Varying a minibinder against a DUF1905 domain-containing protein

The target is a DUF1905 domain-containing protein from Actinomycetota: MPAPETPQSLAHTFTAPIQKDGAFATYVTVPDSAELLGTRRPVKVGGTIDGHPFNATLMPSGEGPHWLPLKIALCRLIGKDAAGVEVSVHLDQRLS

The starting minibinder is: NELLREARKMFKRIRKYFKKGVRIFKLRLRGRNYIVSFDFDYGEVYVLNEDNELIRVFKFSELQ

Backbone model:
């Protein structure tokens, strides 16, 4: 099934530590995302992180789960940017 | 298309050293920063802008 023309509802909620040990300056790993989304390729999503709305492209990690890069502006809004600090992620929509 | 040309230059250089997995590089072009992610498992390249938005996808077949 190709990517939908309209957003699809997601209901994926998790906590994850901020990571700074990879190719993105600041990111989190999205558990079980390849199974949830049916692909390891990039997928655009929307939702909330610590209650703040965001859109992002989940990026391939070379492994099963995707990486969710965090924008600097979002990190400032939530007051978190250090490795190991946990964020609450709620994915509401698949946008691609 | 400058991003395609830059991706080709990068691919030509890095394919000597990498054969699998995901390899990610920074690119500065005309005063803007990009992230260029090479997925050697699927043969695709993803280019993100400074806001981490995916703006280009190239297949390895386009880079050769």
């Amino acid at each position: 099934m190709p990517a939908p023309e309209t957003p699809q509802s997601l209901a994926h909620t998790f906590t994850a530590p901020i990571q700074k040990d990879g190719a993105f300056a600041t990111y989190v790993t999205v558990p079980d995302s390849a199974e949830l989304l049916g692909t390891r390729r990039p997928v655009k999503v929307g939702g909330t992180i610590d209650g703040h709305p965001f859109n992002a492209t989940l990026m391939p990690s070379g492994e099963g789960p995707h990486w969710l890069p965090l924008k600097i502006a979002l990190c400032r809004l939530i007051g978190k940017d250090a490795a190991g600090v946990e964020v609450s992620v709620h994915l509401d929509q698949r946008l691609s | 298309n400058e991003l395609l040309r830059e991706a080709r230059k990068m691919f030509k250089r890095i394919r000597k050293y990498f054969k699998k997995g995901v390899r990610i590089f920074k690119l500065r072009l005309r005063g803007r920063n990009y992230i260029v992610s090479f997925d050697f498992d699927y043969g695709e390249v993803y280019v993100l802008n400074e806001d981490n938005e995916l703006i280009r996808v190239f297949k390895f077949s386009e880079l050769q």

All structures and binding effects here are predictions drawn from computer-generated interfaces, with nothing measured.

If we swap I24E into the binder, does it hold the target any differently? Yes, it is predicted to lose some hold. On the binder's first strand, I24 rests against target A23 and W67, while glutamate meets target F24 and W67. A charge probably sits poorly among these nonpolar groups, and the start remains the working design.

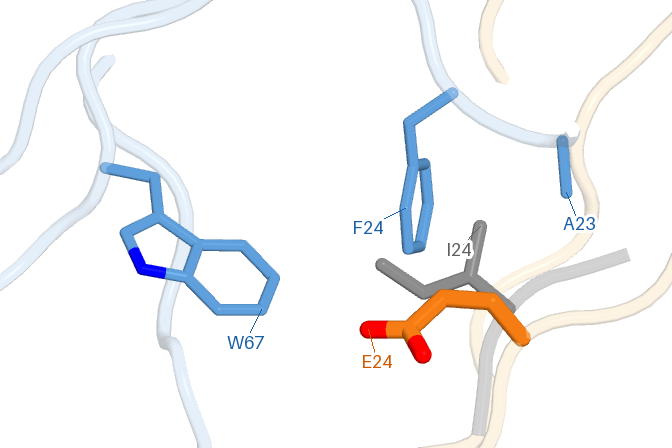
I24E beside target A23, F24 and W67, with the old side chain gray, the new one orange and target residues blue. The close-ups each come from a single predicted structure, whose polar contacts are dashed; only those that persist from model to model count as bonds in the text.

Does E44I+L48V weaken or strengthen the grip? It greatly weakens the predicted grip. On the binder's third strand, E44 forms a salt bridge with target R41, and L48 lies against target F24 and M59. The variant removes the charge and shortens the leucine, but it cannot be placed reliably on the target, so neither mutation can be singled out.

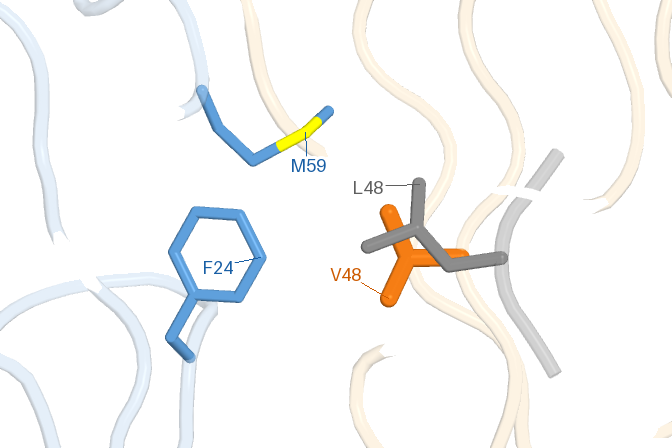
L48V with target F24 and M59.

Would E44Y be expected to raise or lower binding? Lower it, most likely. Tyrosine leans on target R41 and hydrogen bonds to it, but that seems a poor substitute for glutamate's charge pairing.

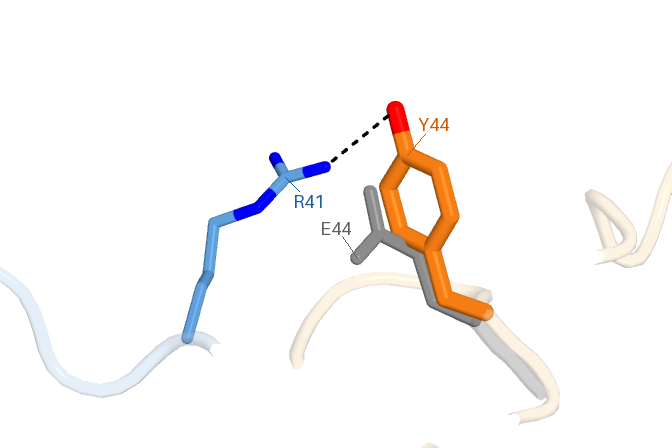
E44Y with target R41.

How does D39N affect recognition of the target? Predicted recognition improves, and the mutation joins the working design. On the binder's second strand, D39 only grazes target P60, and asparagine grazes both P60 and R40. Such faint contacts do not explain the gain.

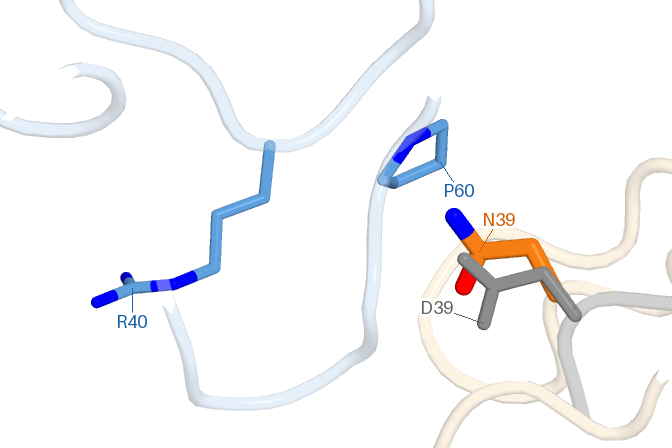
D39N with target R40 and P60.

Is L48F worth making? Probably not, as binding is predicted to fall. The leucine now touches target M59, and phenylalanine also reaches P42 and T57. However, the binder shifts, gaining contacts along its first strand while its Y46 leaves target M59 and its L54 leaves target T57. The ring may be too bulky for the original fit.

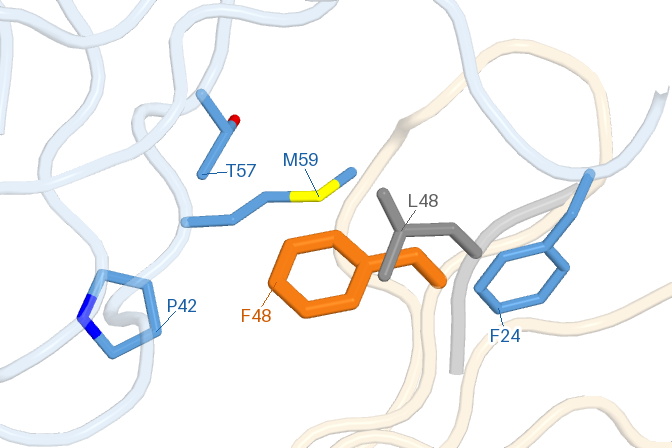
L48F with target F24, P42, T57 and M59.

Is V22Y likely to make the binder stickier? No, it is predicted to be far less sticky. V22, on the binder's first strand, nestles against the target loop of P60, S61 and G62. Tyrosine hydrogen bonds to the backbone of target R40 but gives up S61, suggesting that a compact side chain fits this loop better.

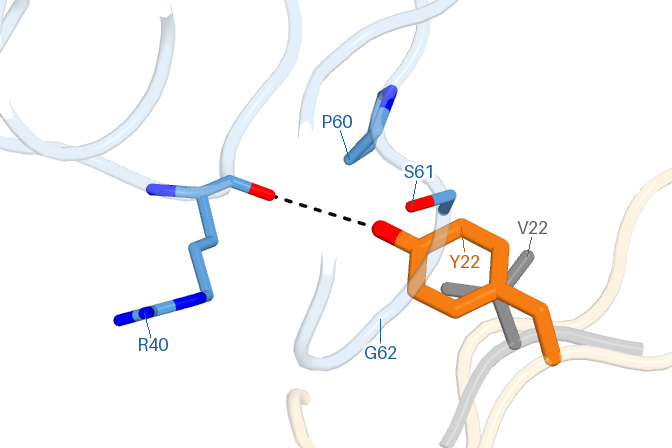
V22Y with target R40, P60, S61 and G62.

Does the binder hold on any differently with I35W+Y42E? Yes, its modelled hold weakens. Binder I35, on the second strand, touches target F24, and tryptophan adds A25. Binder Y42, in a loop, lies along target R40 and R41, and glutamate keeps only R41. Either the extra bulk or the lost contact could be responsible.

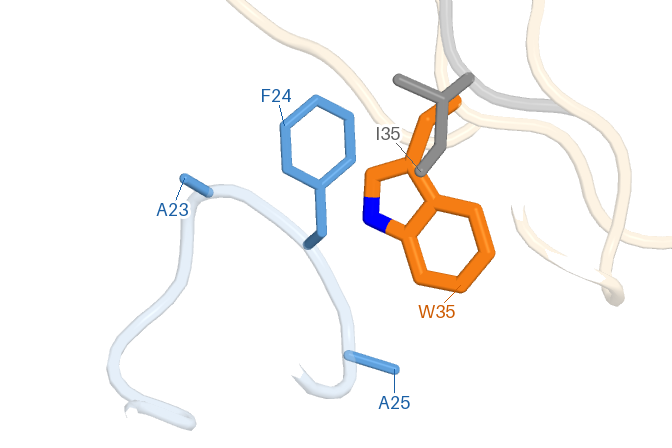
I35W with target A23, F24 and A25.

Does N52L loosen or tighten the grip? It tightens the predicted grip and enters the working design. On the binder's fourth strand, N52 touches target P69 and hydrogen bonds to the backbone of L70. Leucine drops that bond and settles against target P69 and K71, whose ring and long carbon chain plausibly suit a nonpolar partner. Binder I24 and L48 also pick up target F24, though L54 parts from target T57.

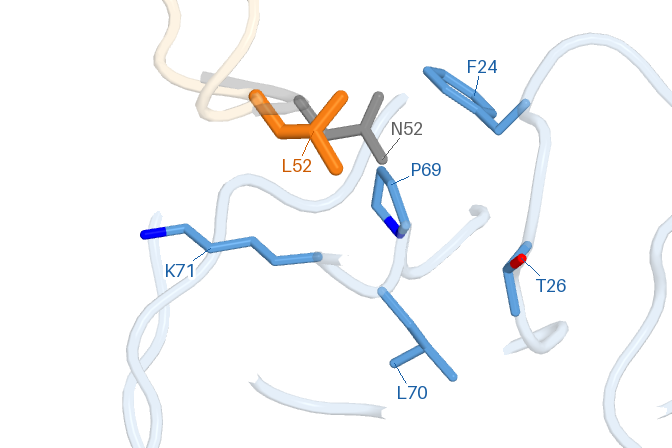
N52L with target P69, L70 and K71.

Should we expect Y42W+L54T to raise or lower binding? Lower it, and by a lot. In the working design, Y42 meets target R40 and R41, while L54 on the fourth strand meets target P42. The variant enlarges one side chain and makes the other smaller and more polar, but yields no dependable bound structure to show which matters.

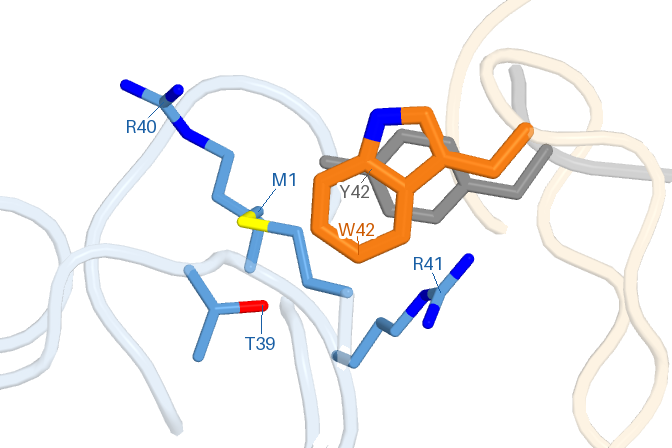
Y42W with target T39, R40 and R41.

What does E44W do to recognition? Predicted recognition suffers badly. The salt bridge to target R41 disappears, and tryptophan finds no lasting partner. Binder V22 and Y42 lose contacts too, and binder D41 ends up near the like charge of target E63. Together with E44Y, this suggests that the charge pair helps anchor the binder.

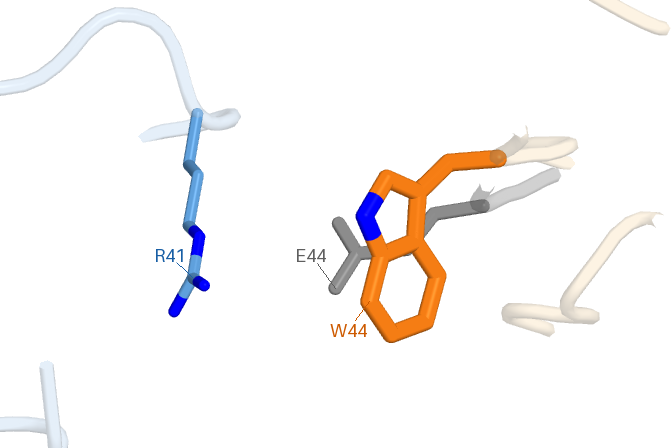
E44W with target R41.

Is Y42V+Y46H worthwhile? Probably not, since a steep fall in binding is predicted. Y46, on the binder's third strand, spans target P42, M59 and P60, whereas histidine reaches only P42. Valine at binder position 42 keeps target R41 but loses R40. Both smaller residues seem to cover less surface, and a new hydrogen bond from binder N39 to the target R40 backbone does not compensate.

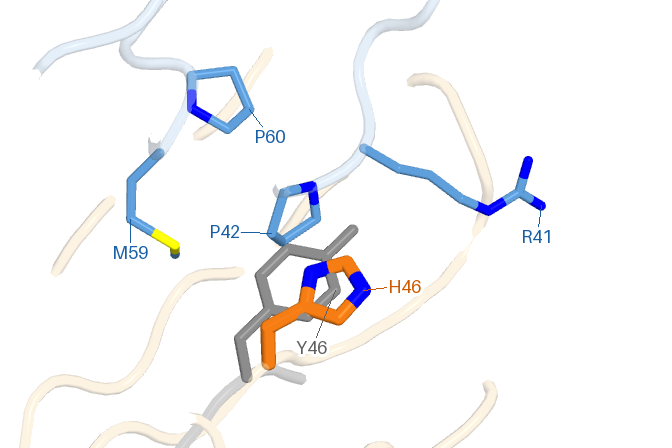
Y46H with target R41, P42, M59 and P60.

Would V22I+L52N make the binder stickier? No, it is expected to be less sticky. Isoleucine keeps valine's contacts with target P60, S61 and G62. Asparagine regains the bond to the target L70 backbone but loses K71, which binder D51 and E53 engage instead. Undoing the helpful N52L is a likely cause, though V22I may contribute.

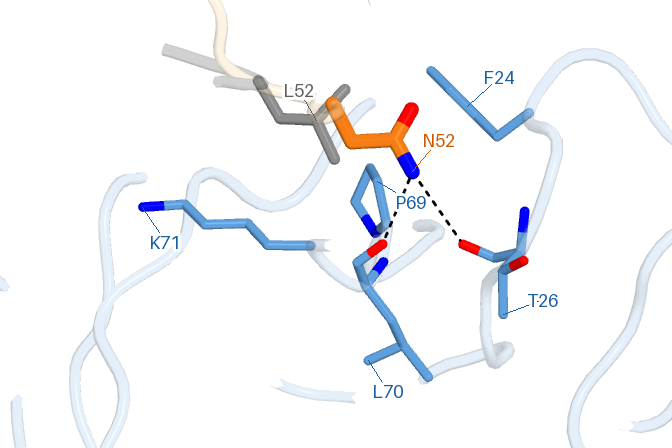
L52N with target P69, L70 and K71.

If we swap in V22E+L54V, does the hold change? Yes, the predicted hold is much weaker. Glutamate retains target P60 but lets go of S61 and G62. At binder position 54, leucine's firm contact with target P42 becomes a light brush past P42, T57 and M59. Looser packing at either site could account for the loss.

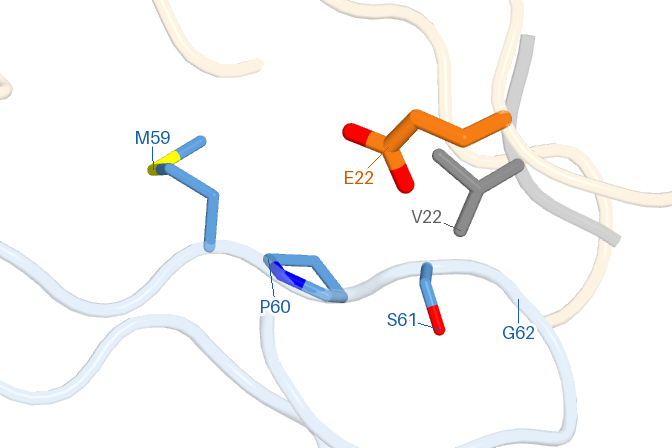
V22E with target M59, P60, S61 and G62.

Does I24Y+D41N weaken or strengthen the grip? It strengthens the computed grip, and both mutations carry forward. Tyrosine keeps isoleucine's contacts with target A23, F24 and W67, adds M59, and hydrogen bonds to the P60 backbone. Its ring appears to suit the nonpolar patch while its hydroxyl offers a polar partner. In the binder's loop, D41 has no stable contact, but asparagine hydrogen bonds to target E63, which aspartate would tend to repel. The credit cannot be divided between them.

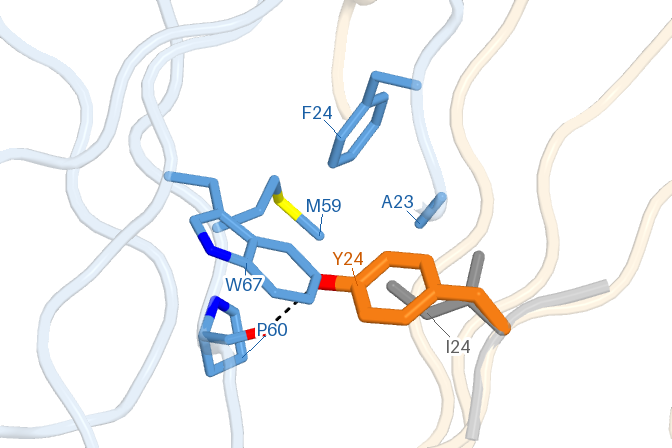
I24Y with target A23, F24, M59, P60 and W67.

Would Y42E alone be expected to raise or lower binding? Neither, as it comes out about the same, so the working design keeps Y42. Glutamate loses target R40 but forms a salt bridge with R41, apparently an even trade. This hints that I35W drives the earlier paired loss, although the working design has changed since then.

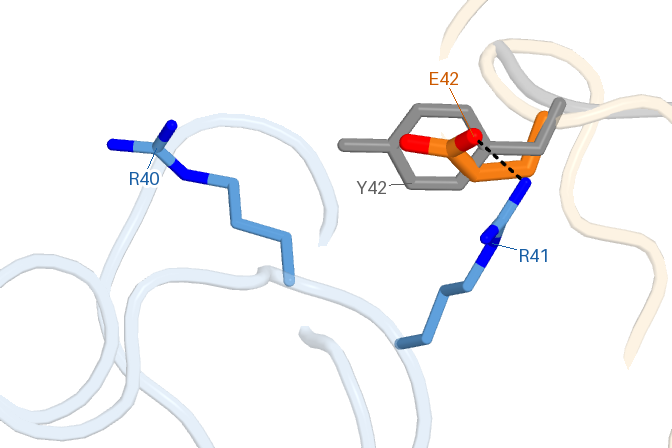
Y42E with target R40 and R41.

How does L48K affect recognition? Modelled recognition suffers greatly. Lysine keeps leucine's contact with target M59 and adds F24, but that probably puts a charge in oily surroundings. Binder V22 also slips off target S61, and binder Y24 off target M59.

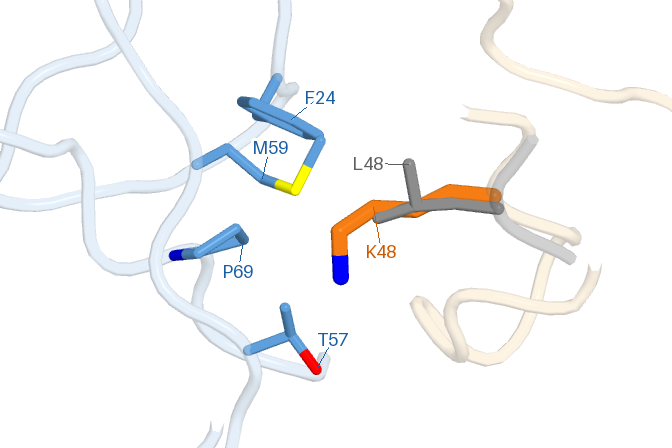
L48K with target F24, T57, M59 and P69.

Is I35M worth it? Not for binding, as essentially no change is expected, and the working design keeps I35. Both side chains rest on target F24, which seems to accept either medium-sized nonpolar partner. Binder L48 also gains contact with that ring, to no evident benefit.

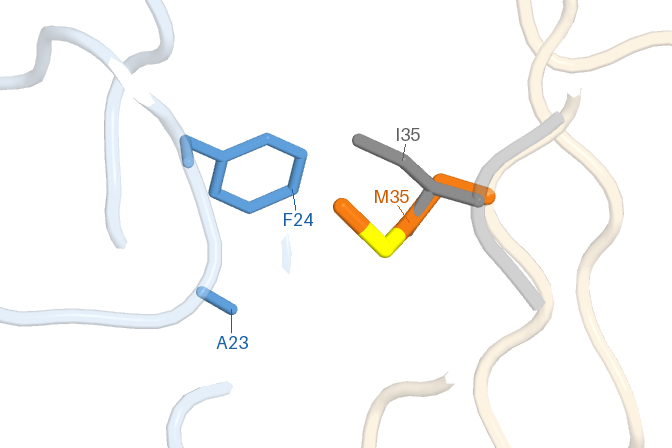
I35M with target A23 and F24.

Is Y46Q likely to make the binder stickier? No, the prediction is far less sticky. Glutamine keeps target P42 but loses M59 and P60, just as histidine does. With this mutation made alone, the result suggests that tyrosine's broad ring matters for covering the methionine and prolines.

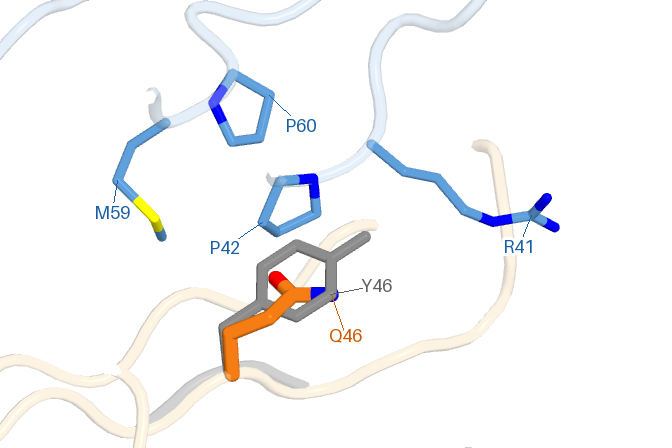
Y46Q with target R41, P42, M59 and P60.

The best design of the series carries I24Y+D39N+D41N+N52L. Its interface is modelled with confidence, and it is predicted to bind far better than the start.

Its sequence is: NELLREARKMFKRIRKYFKKGVRYFKLRLRGRNYIVSFNFNYGEVYVLNEDLELIRVFKFSELQ

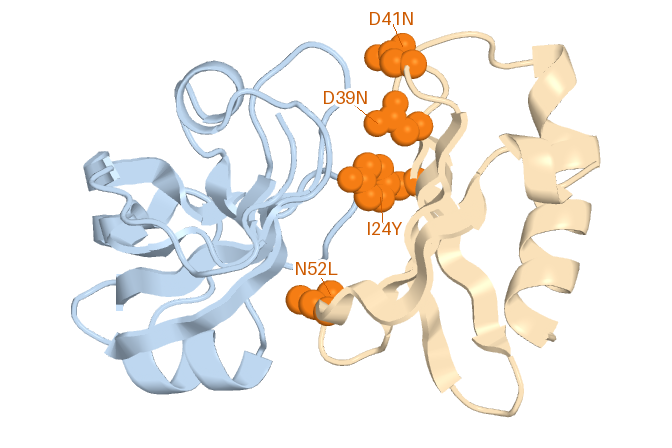
The final complex, with the target pale blue, the binder pale orange and side chains that differ from the start as orange spheres.

The predictions favor a binder that lays well-fitted nonpolar and aromatic side chains over target F24, P42, M59, P60, W67 and P69. On the binder, that means a compact valine at 22, tyrosine at 46, leucine at 48 and 52, and isoleucine or methionine at 35. Tyrosine at 24 and leucine at 54 also look suitable, though their support comes from paired mutations.

Among the polar contacts, the predictions favor glutamate at binder position 44 to pair with target R41, and tyrosine or glutamate at 42 beside that same arginine. They prefer asparagine at 39, for unclear reasons, and, in combination with Y24, asparagine at 41 facing target E63. They argue against glutamate at 24, lysine at 48, large rings at 22, 44 or 48, and smaller polar residues at 46.